Target, a PIN domain-containing protein from Candidatus Marsarchaeota group 2: MLRSLITRWIFAVCWGRRELNATSVYVDSNVFIAPLLYDNPRSEAAAAVLRMIETKKVSAYTSTLTWDEVVWVVRRTLGKADSIEAGKKLLGFPNLRFIPTSEEVVRGAQGLVADWDLDPRDAIHIASALSKRVNILVSDDSDLNVPAGLRRLSTGSFIEERG

Starting design, a 66-residue minibinder: MSEVQRAAREVEREAEKLRDDATASWILSMAISALQSDPNDDPATTARKAKKLRRIRRLLRLLRRL

Computed backbone of the complex, before any changes:
């Protein structure tokens, strides 16, 4: 019931030019973190996703929350100077749009927490993707509980489908 | 030339081929401290820095294929 009202309200606000955005994807913070910190196959797949964004093979969204998550991890692992530099480069990354964590997004996230057993940060990412009507979420979190209309792809699966 | 200096030179050669690439710049974010060779580094620190630079080189070479 509450899910239906929220969905209808979002549709009414976003009607028209905000039909399904099939050419855009949403990327989580680990797409940025993995190439910086890890020496594993997912690090290579994440770098390839970033390359596709940069070269305009895919249009990408992420959240302003992604800035917080990336900078915090880099600060804890590599130090303050590196985190400041990472923050600047993230915010300036080409062909990447940051969705504000607005009250509208948070109200959507509240419904997702209640209905989909999501923690708040995951709910913000999913609500952000839905607010732009993006149907693909690029995330290596295999346990992520995504609602109908959103399809999670690992970085590896995404590269395999698009390469 | 030290192990770190050689590895850094290899990274610089690969990075020049990718000049102005944002993904390469992103990956190079983690090279700032490792490119600072220090003659007072112990052998473990030298090896760790060089290993990080070699990983960066591998990622930059991957980007060139994409």
């Amino acid at each position: 019931m509450l899910r239906s009202l929220i969905t209808r309200w979002i549709f009414a606000v976003c009607w028209g030019r905000r039909e399904l955005n099939a050419t855009s994807v949403y990327v989580d913070s680990n797409v940025f973190i993995a190439p910086l910190l890890y020496d594993n196959p997912r690090s290579e797949a994440a770098a390839a996703v970033l390359r596709m964004i940069e070269t305009k093979k895919v249009s990408a969204y992420t959240s302003t929350l992604t800035w917080d998550e990336v900078v915090w991890v880099v600060r804890r692992t590599l130090g303050k100077a590196d985190s400041i530099e990472a923050g600047k480069k993230l915010l300036g990354f080409p062909n990447l749009r940051f969705i504000p964590t607005s009250e509208e997004v948070v109200r959507g996230a509240q419904g997702l927490v209640a209905d989909w057993d999501l923690d708040p940060r995951d709910a913000i990412h999913i609500a952000s993707a839905l607010s732009k009507r993006v149907n693909i979420l690029v995330s290596d979190d295999s346990d992520l509980n995504v609602p109908a209309g959103l399809r999670r792809l690992s970085t590896g699966s995404f590269i395999e489908e698009r390469g | 030339m030290s192990e770190v200096q050689r590895a850094a030179r290899e990274v610089e050669r690969e990075a020049e081929k990718l000049r102005d690439d944002a993904t390469a710049s992103w990956i190079l974010s983690m090279a700032i401290s490792a490119l600072q060779s220090d003659p007072n580094d112990d052998p473990a620190t030298t090896a760790r820095k060089a290993k990080k630079l070699r990983r960066i080189r591998r990622l930059l070479r991957l980007l060139r294929r994409l």

The site was mostly helical. The binder's second helix set Trp26 among hydrophobic target residues, between Thr23 near target Glu54 and Ser29 near target Lys89. Its third helix lay along the target from Asp39 to Arg51. All structures and binding outcomes were computed, and none was measured. Each mutant was made from the incumbent, the best design up to that point.

The T23W mutant was predicted to bind less tightly than the starting design. Thr23 had hydrogen-bonded to target Glu54 and the backbone of target Leu50 and Arg51. Tryptophan could not be placed reliably, and probably was too bulky for this polar niche.

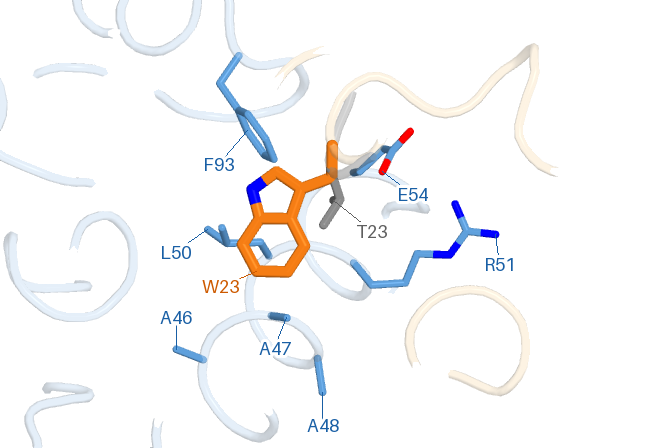
T23W overlaid on the earlier pose near target Leu50, Arg51 and Glu54, with the old side chain gray, the new one orange and target residues blue, as in all close-ups. Each close-up shows one of several predicted models, with close polar atoms joined by dashes; the description keeps to bonds found in a majority of the models.

Following T23A/L62V, predicted binding was weaker. Alanine removed the hydroxyl of Thr23, and valine shortened a leucine that had rested against target Glu44. The complex became uncertain, and either change could have been responsible.

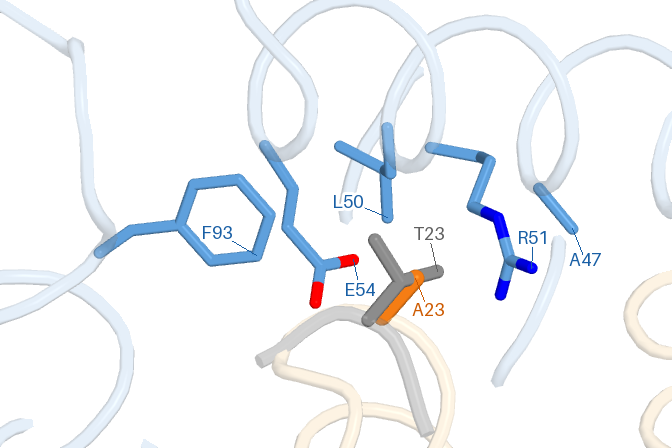
T23A beside target Leu50, Arg51 and Glu54.

With D21P in place, the target was engaged less well in the model. Asp21, in a binder loop, had formed a salt bridge with target Arg51 while lying near the like-charged target Glu54. No dependable pose emerged for proline, which offers arginine no polar side chain and restricts the backbone.

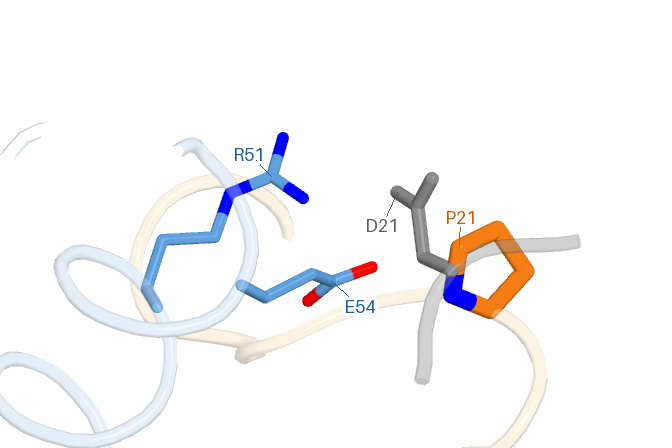
D21P overlaid on the earlier pose, with target Arg51 and Glu54.

As a result of W26L, computed affinity decreased. Trp26 had nestled among target Phe32, Leu36, Leu50, Val70, Ala86, Lys89 and Leu90, and hydrogen-bonded to the Phe32 backbone. The leucine mutant docked ambiguously, plausibly because it could neither fill this pocket nor donate that bond.

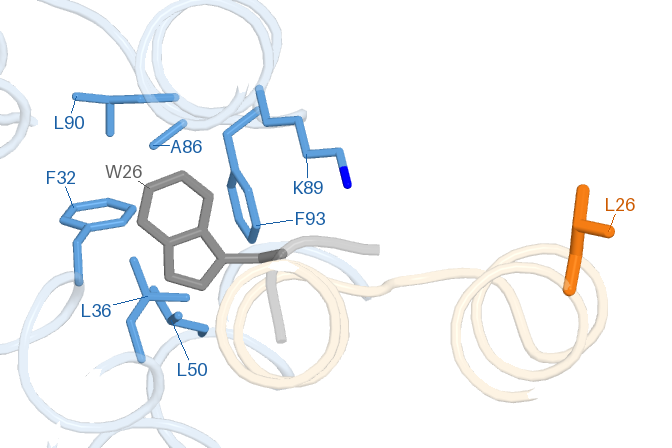
W26L overlaid on the earlier pose, among target Phe32, Leu36, Leu50 and Leu90.

Carrying A22N, the design was predicted to be a weaker binder. Ala22 had sat against target Glu54, Phe93 and Pro94, with a backbone hydrogen bond to Glu54. Asparagine's position was unresolved, but a larger, polar group may have suited this partly hydrophobic spot poorly.

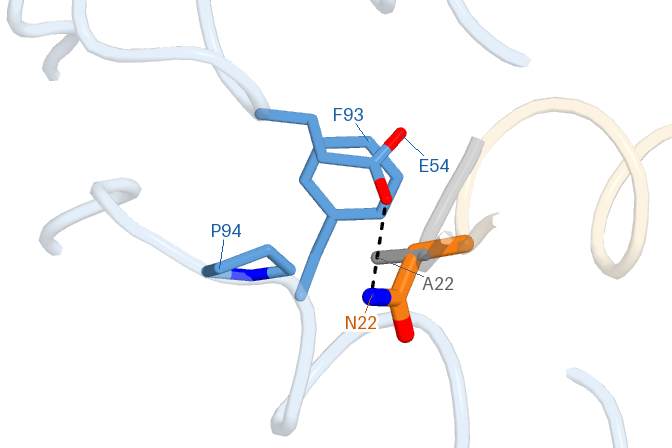
A22N beside target Glu54, Phe93 and Pro94.

When M30Y/L59Y was introduced, modelled binding weakened. Met30 had contacted target Leu36 and Leu78, and Leu59 had met target Glu44. Either tyrosine could have crowded the interface, but no trustworthy structure was obtained.

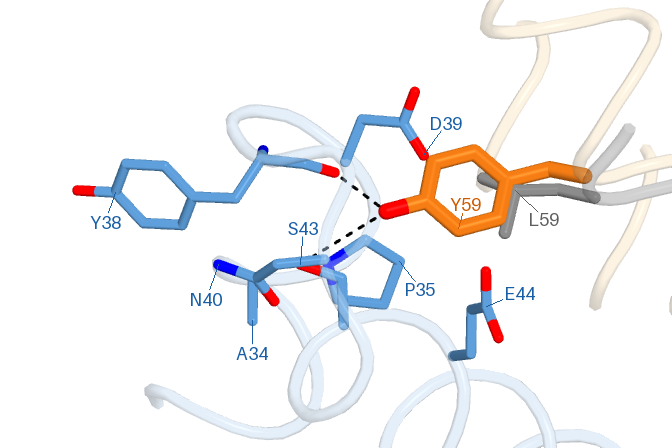
L59Y near target Pro35, Asp39 and Glu44.

The L62F mutant was predicted to form a tighter complex than the starting design. Phenylalanine kept the leucine's contact with target Glu44 and also reached target Ala48, while binder Thr23 gained contact with target Ala47. The ring probably covered more of this target helix. L62F became the incumbent.

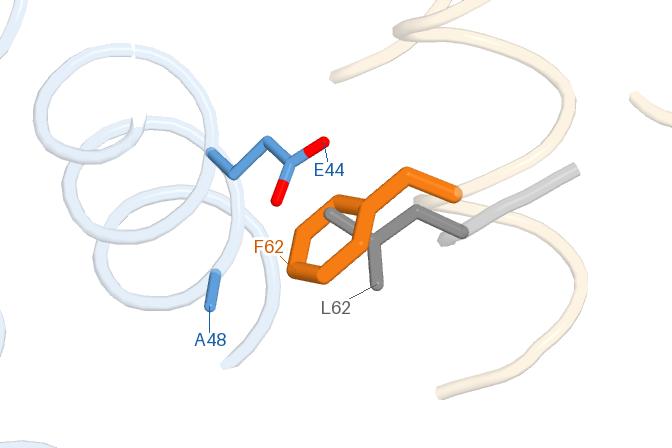
L62F beside target Glu44 and Ala48.

Following L28E/L63Y, predicted binding was much weaker. Leu28 had made no consistent target contact, whereas Leu63 had leaned on target Arg51. The binder could no longer be positioned with confidence. The glutamate may have disturbed its fold, or the tyrosine its fit.

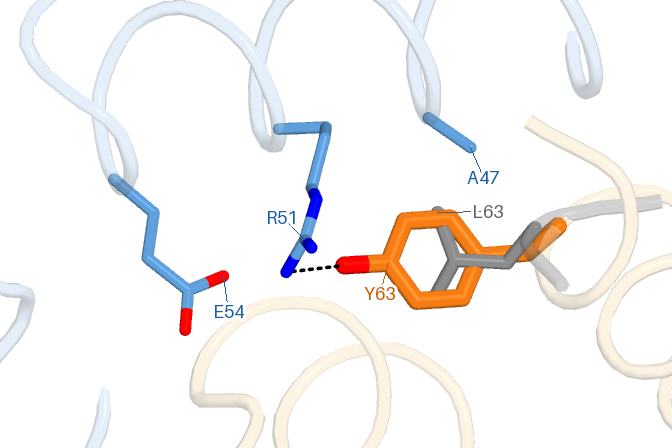
L63Y near target Ala47, Arg51 and Glu54.

With R58E in place, the target was engaged about as well as before in the model. The salt bridge from Arg58 to target Asp39 disappeared, and glutamate found no stable partner, while binder Ser33 gained a hydrogen bond to target Asp82. The bridge thus appeared dispensable or compensated. The incumbent was retained.

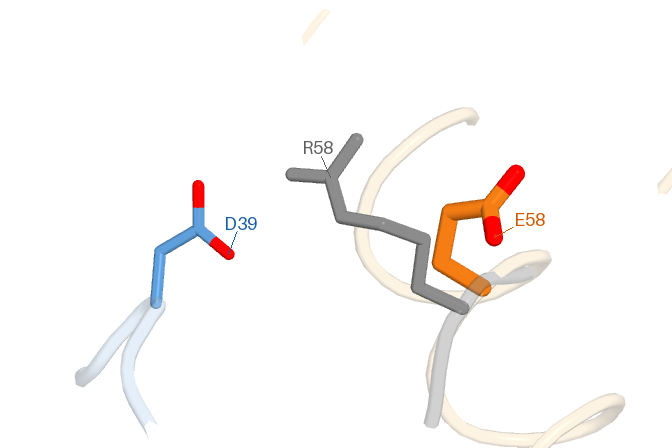
R58E with target Asp39.

As a result of S29E/R58Q, computed affinity fell sharply. Ser29 had hydrogen-bonded to target Lys89 and Arg58 had paired with target Asp39, and the mutant's pose was indeterminate. Since R58E had been tolerated, position 29 was the likelier cause, although this mutant did not isolate it.

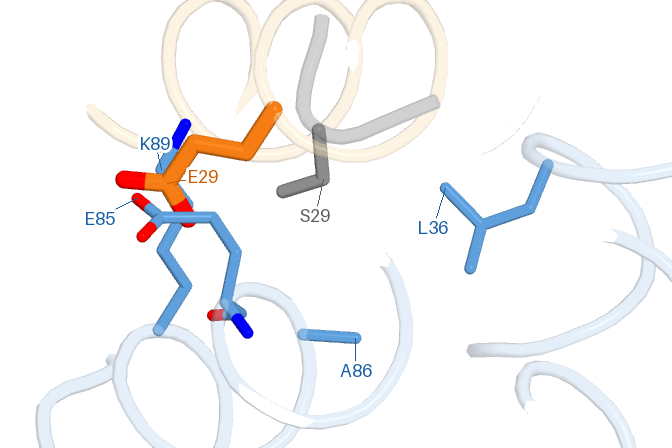
S29E overlaid on the earlier pose, near target Glu85, Ala86 and Lys89.

Carrying W26M, the design was predicted to be a far weaker binder, and its placement was unreliable. Like leucine, methionine is hydrophobic but lacks tryptophan's broad ring and the NH available to the backbone of target Phe32. Hydrophobicity alone seemed insufficient in this pocket.

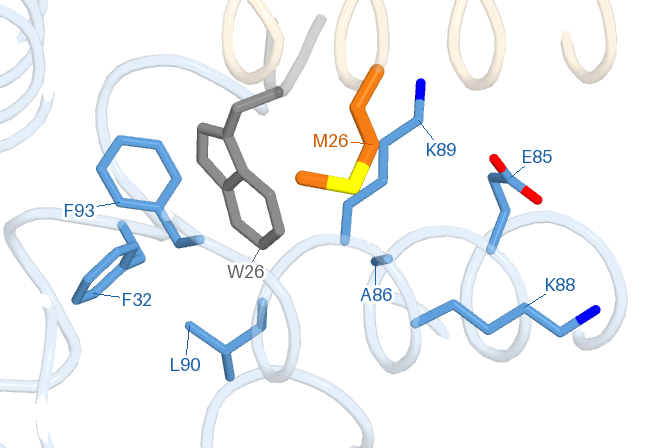
W26M overlaid on the earlier pose, among target Phe32, Ala86, Leu90 and Phe93.

When D21E was introduced, modelled binding weakened greatly, leaving no well-defined complex. Glutamate preserved the charge that had paired with target Arg51, so charge alone did not suffice. The longer side chain may have misaligned that pair or approached target Glu54 too closely.

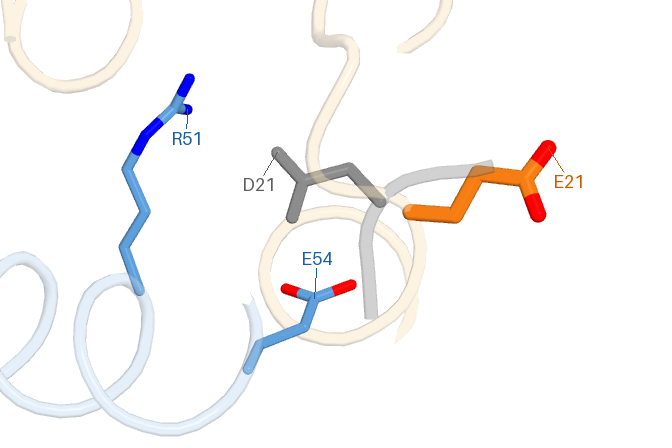
D21E with target Arg51 and Glu54.

The S29Q mutant was predicted to bind far less tightly than the incumbent. Glutamine replaced the serine bonded to target Lys89, and no clear pose resulted. Together with the earlier glutamate mutant, this suggested too little room for a long side chain, whether charged or neutral.

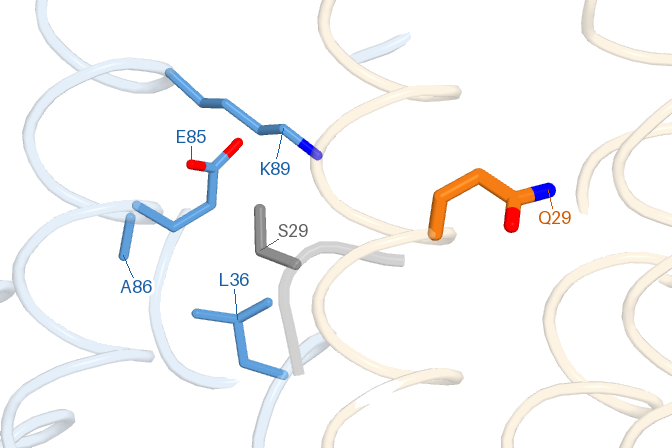
S29Q overlaid on the earlier pose, near target Glu85, Ala86 and Lys89.

Following L59M, predicted binding was about as strong as before. Methionine kept the leucine's contacts with target Pro35 and Glu44 and extended to target Asp39 and Ser43, while binder Arg55 settled against target Leu37 and Tyr38. Extra packing in this largely polar area apparently added little, and the change was not kept.

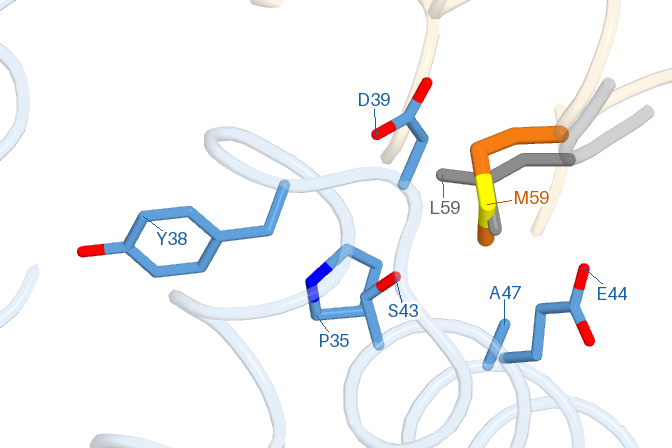
L59M near target Pro35, Asp39, Ser43 and Glu44.

With D20G/L59K in place, the target was engaged far better in the model. Lys59 traded the leucine's packing for a salt bridge to target Asp39 and hydrogen bonds to the backbone of target Pro35 and Tyr38. Residue 20 only grazed target Glu54 before and after, although glycine removed a negative charge there and may have loosened the binder loop.

Binder Arg55 also paired with target Asp39, and binder Ser33 bonded to target Asp82, while binder Thr23 and Leu66 lost some contacts. The lysine offered the more visible explanation, but neither change was tested alone. Both joined L62F in the new incumbent.

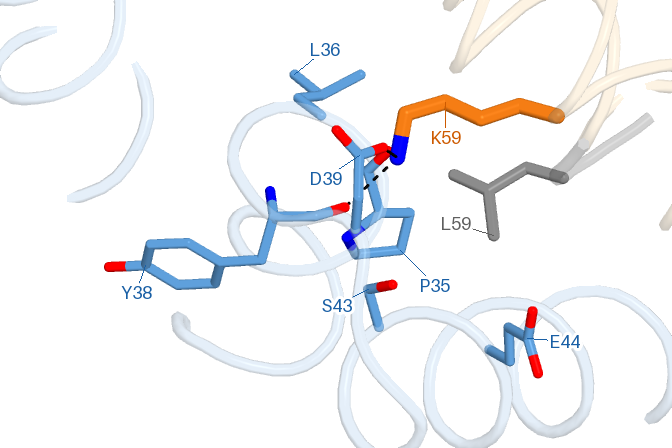
L59K near target Pro35, Tyr38 and Asp39.

As a result of L28F/M30A, computed affinity dropped steeply. Leu28 had only brushed target Lys89, and phenylalanine made no lasting contact. Ala30 scarcely reached target Leu36, against which Met30 had packed. The salt bridge to target Asp39 passed from binder Arg55 to Arg58, and binder Ser25 and Ser29 lost packing. A gap at position 30 was a plausible cause, but the changes were not separated.

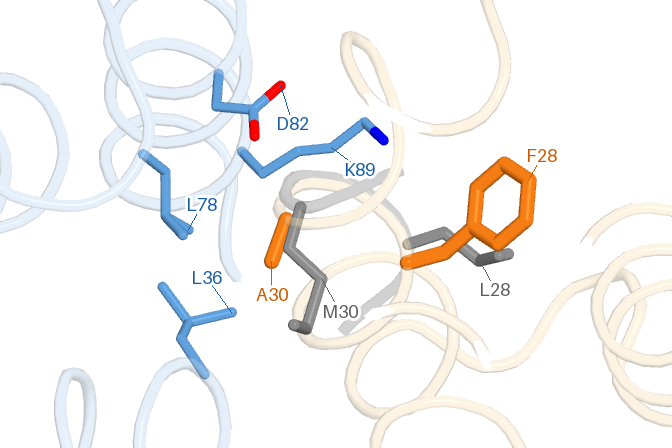
M30A and L28F with target Leu36, Leu78, Asp82 and Lys89.

Carrying A31L, the design was predicted to be a much weaker binder. Both residues made only marginal contact with target Asp82, so local contacts did not explain the result. Binder Arg55 and Lys59 lost their salt bridges to target Asp39, although Arg58 gained one. The leucine may have shifted the binder's helices relative to each other.

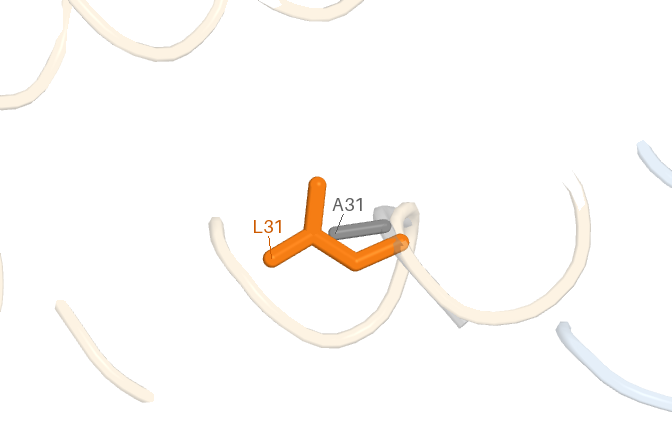
A31L, with no target residue close enough to be drawn.

When D21N was introduced, modelled binding improved. Asparagine replaced the salt bridge to target Arg51 with a hydrogen bond and packing, and removed the like charge beside target Glu54. Binder Thr23 and Leu66 gained packing on Arg51, while binder Leu63 lost a backbone hydrogen bond to it. Read alongside proline and glutamate, this suggested a preference for a short polar side chain, ideally uncharged. The change was kept.

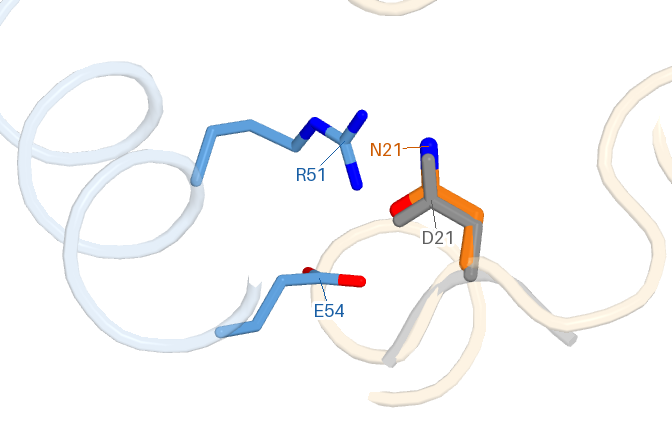
D21N with target Arg51 and Glu54.

The best design overall was D20G/D21N/L59K/L62F, which had a confidently modelled interface and was predicted to bind far better than the start: MSEVQRAAREVEREAEKLRGNATASWILSMAISALQSDPNDDPATTARKAKKLRRIRRKLRFLRRL

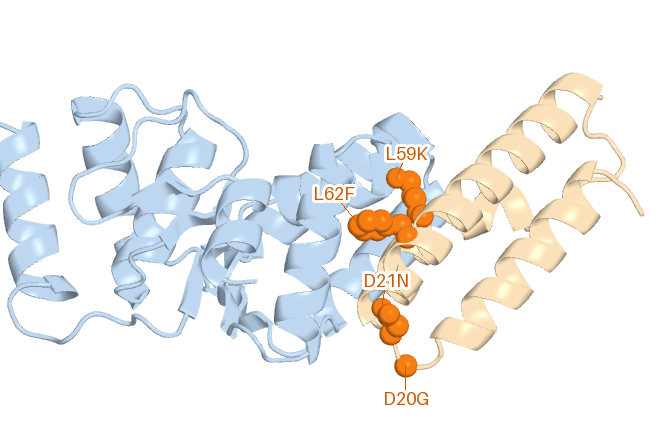
The final complex, with the target pale blue, the binder pale orange and side chains that differ from the start as orange spheres.

The predictions favored an interface anchored by binder Trp26, filling the hydrophobic pocket and bonding to the backbone of target Phe32. Around it they favored small residues: Ala22 against target Phe93 and Pro94, Thr23 hydrogen-bonding to target Glu54, and Ser29 against target Glu85 and Ala86. Short, neutral Asn21 suited the oppositely charged target pair Arg51 and Glu54, and aromatic Phe62 suited the target helix at Glu44. Binder Lys59 and Arg55 supplied positive charge to target Asp39, and binder Met30 covered target Leu36, although the evidence for Lys59, Gly20 and Met30 came only from paired changes.

The predictions disfavored smaller aliphatic replacements for Trp26, larger side chains at binder positions 22, 23, 29 and 31, and proline or glutamate at 21. Added packing from methionine at 59 brought no predicted gain, and the positive charge at 58 appeared expendable.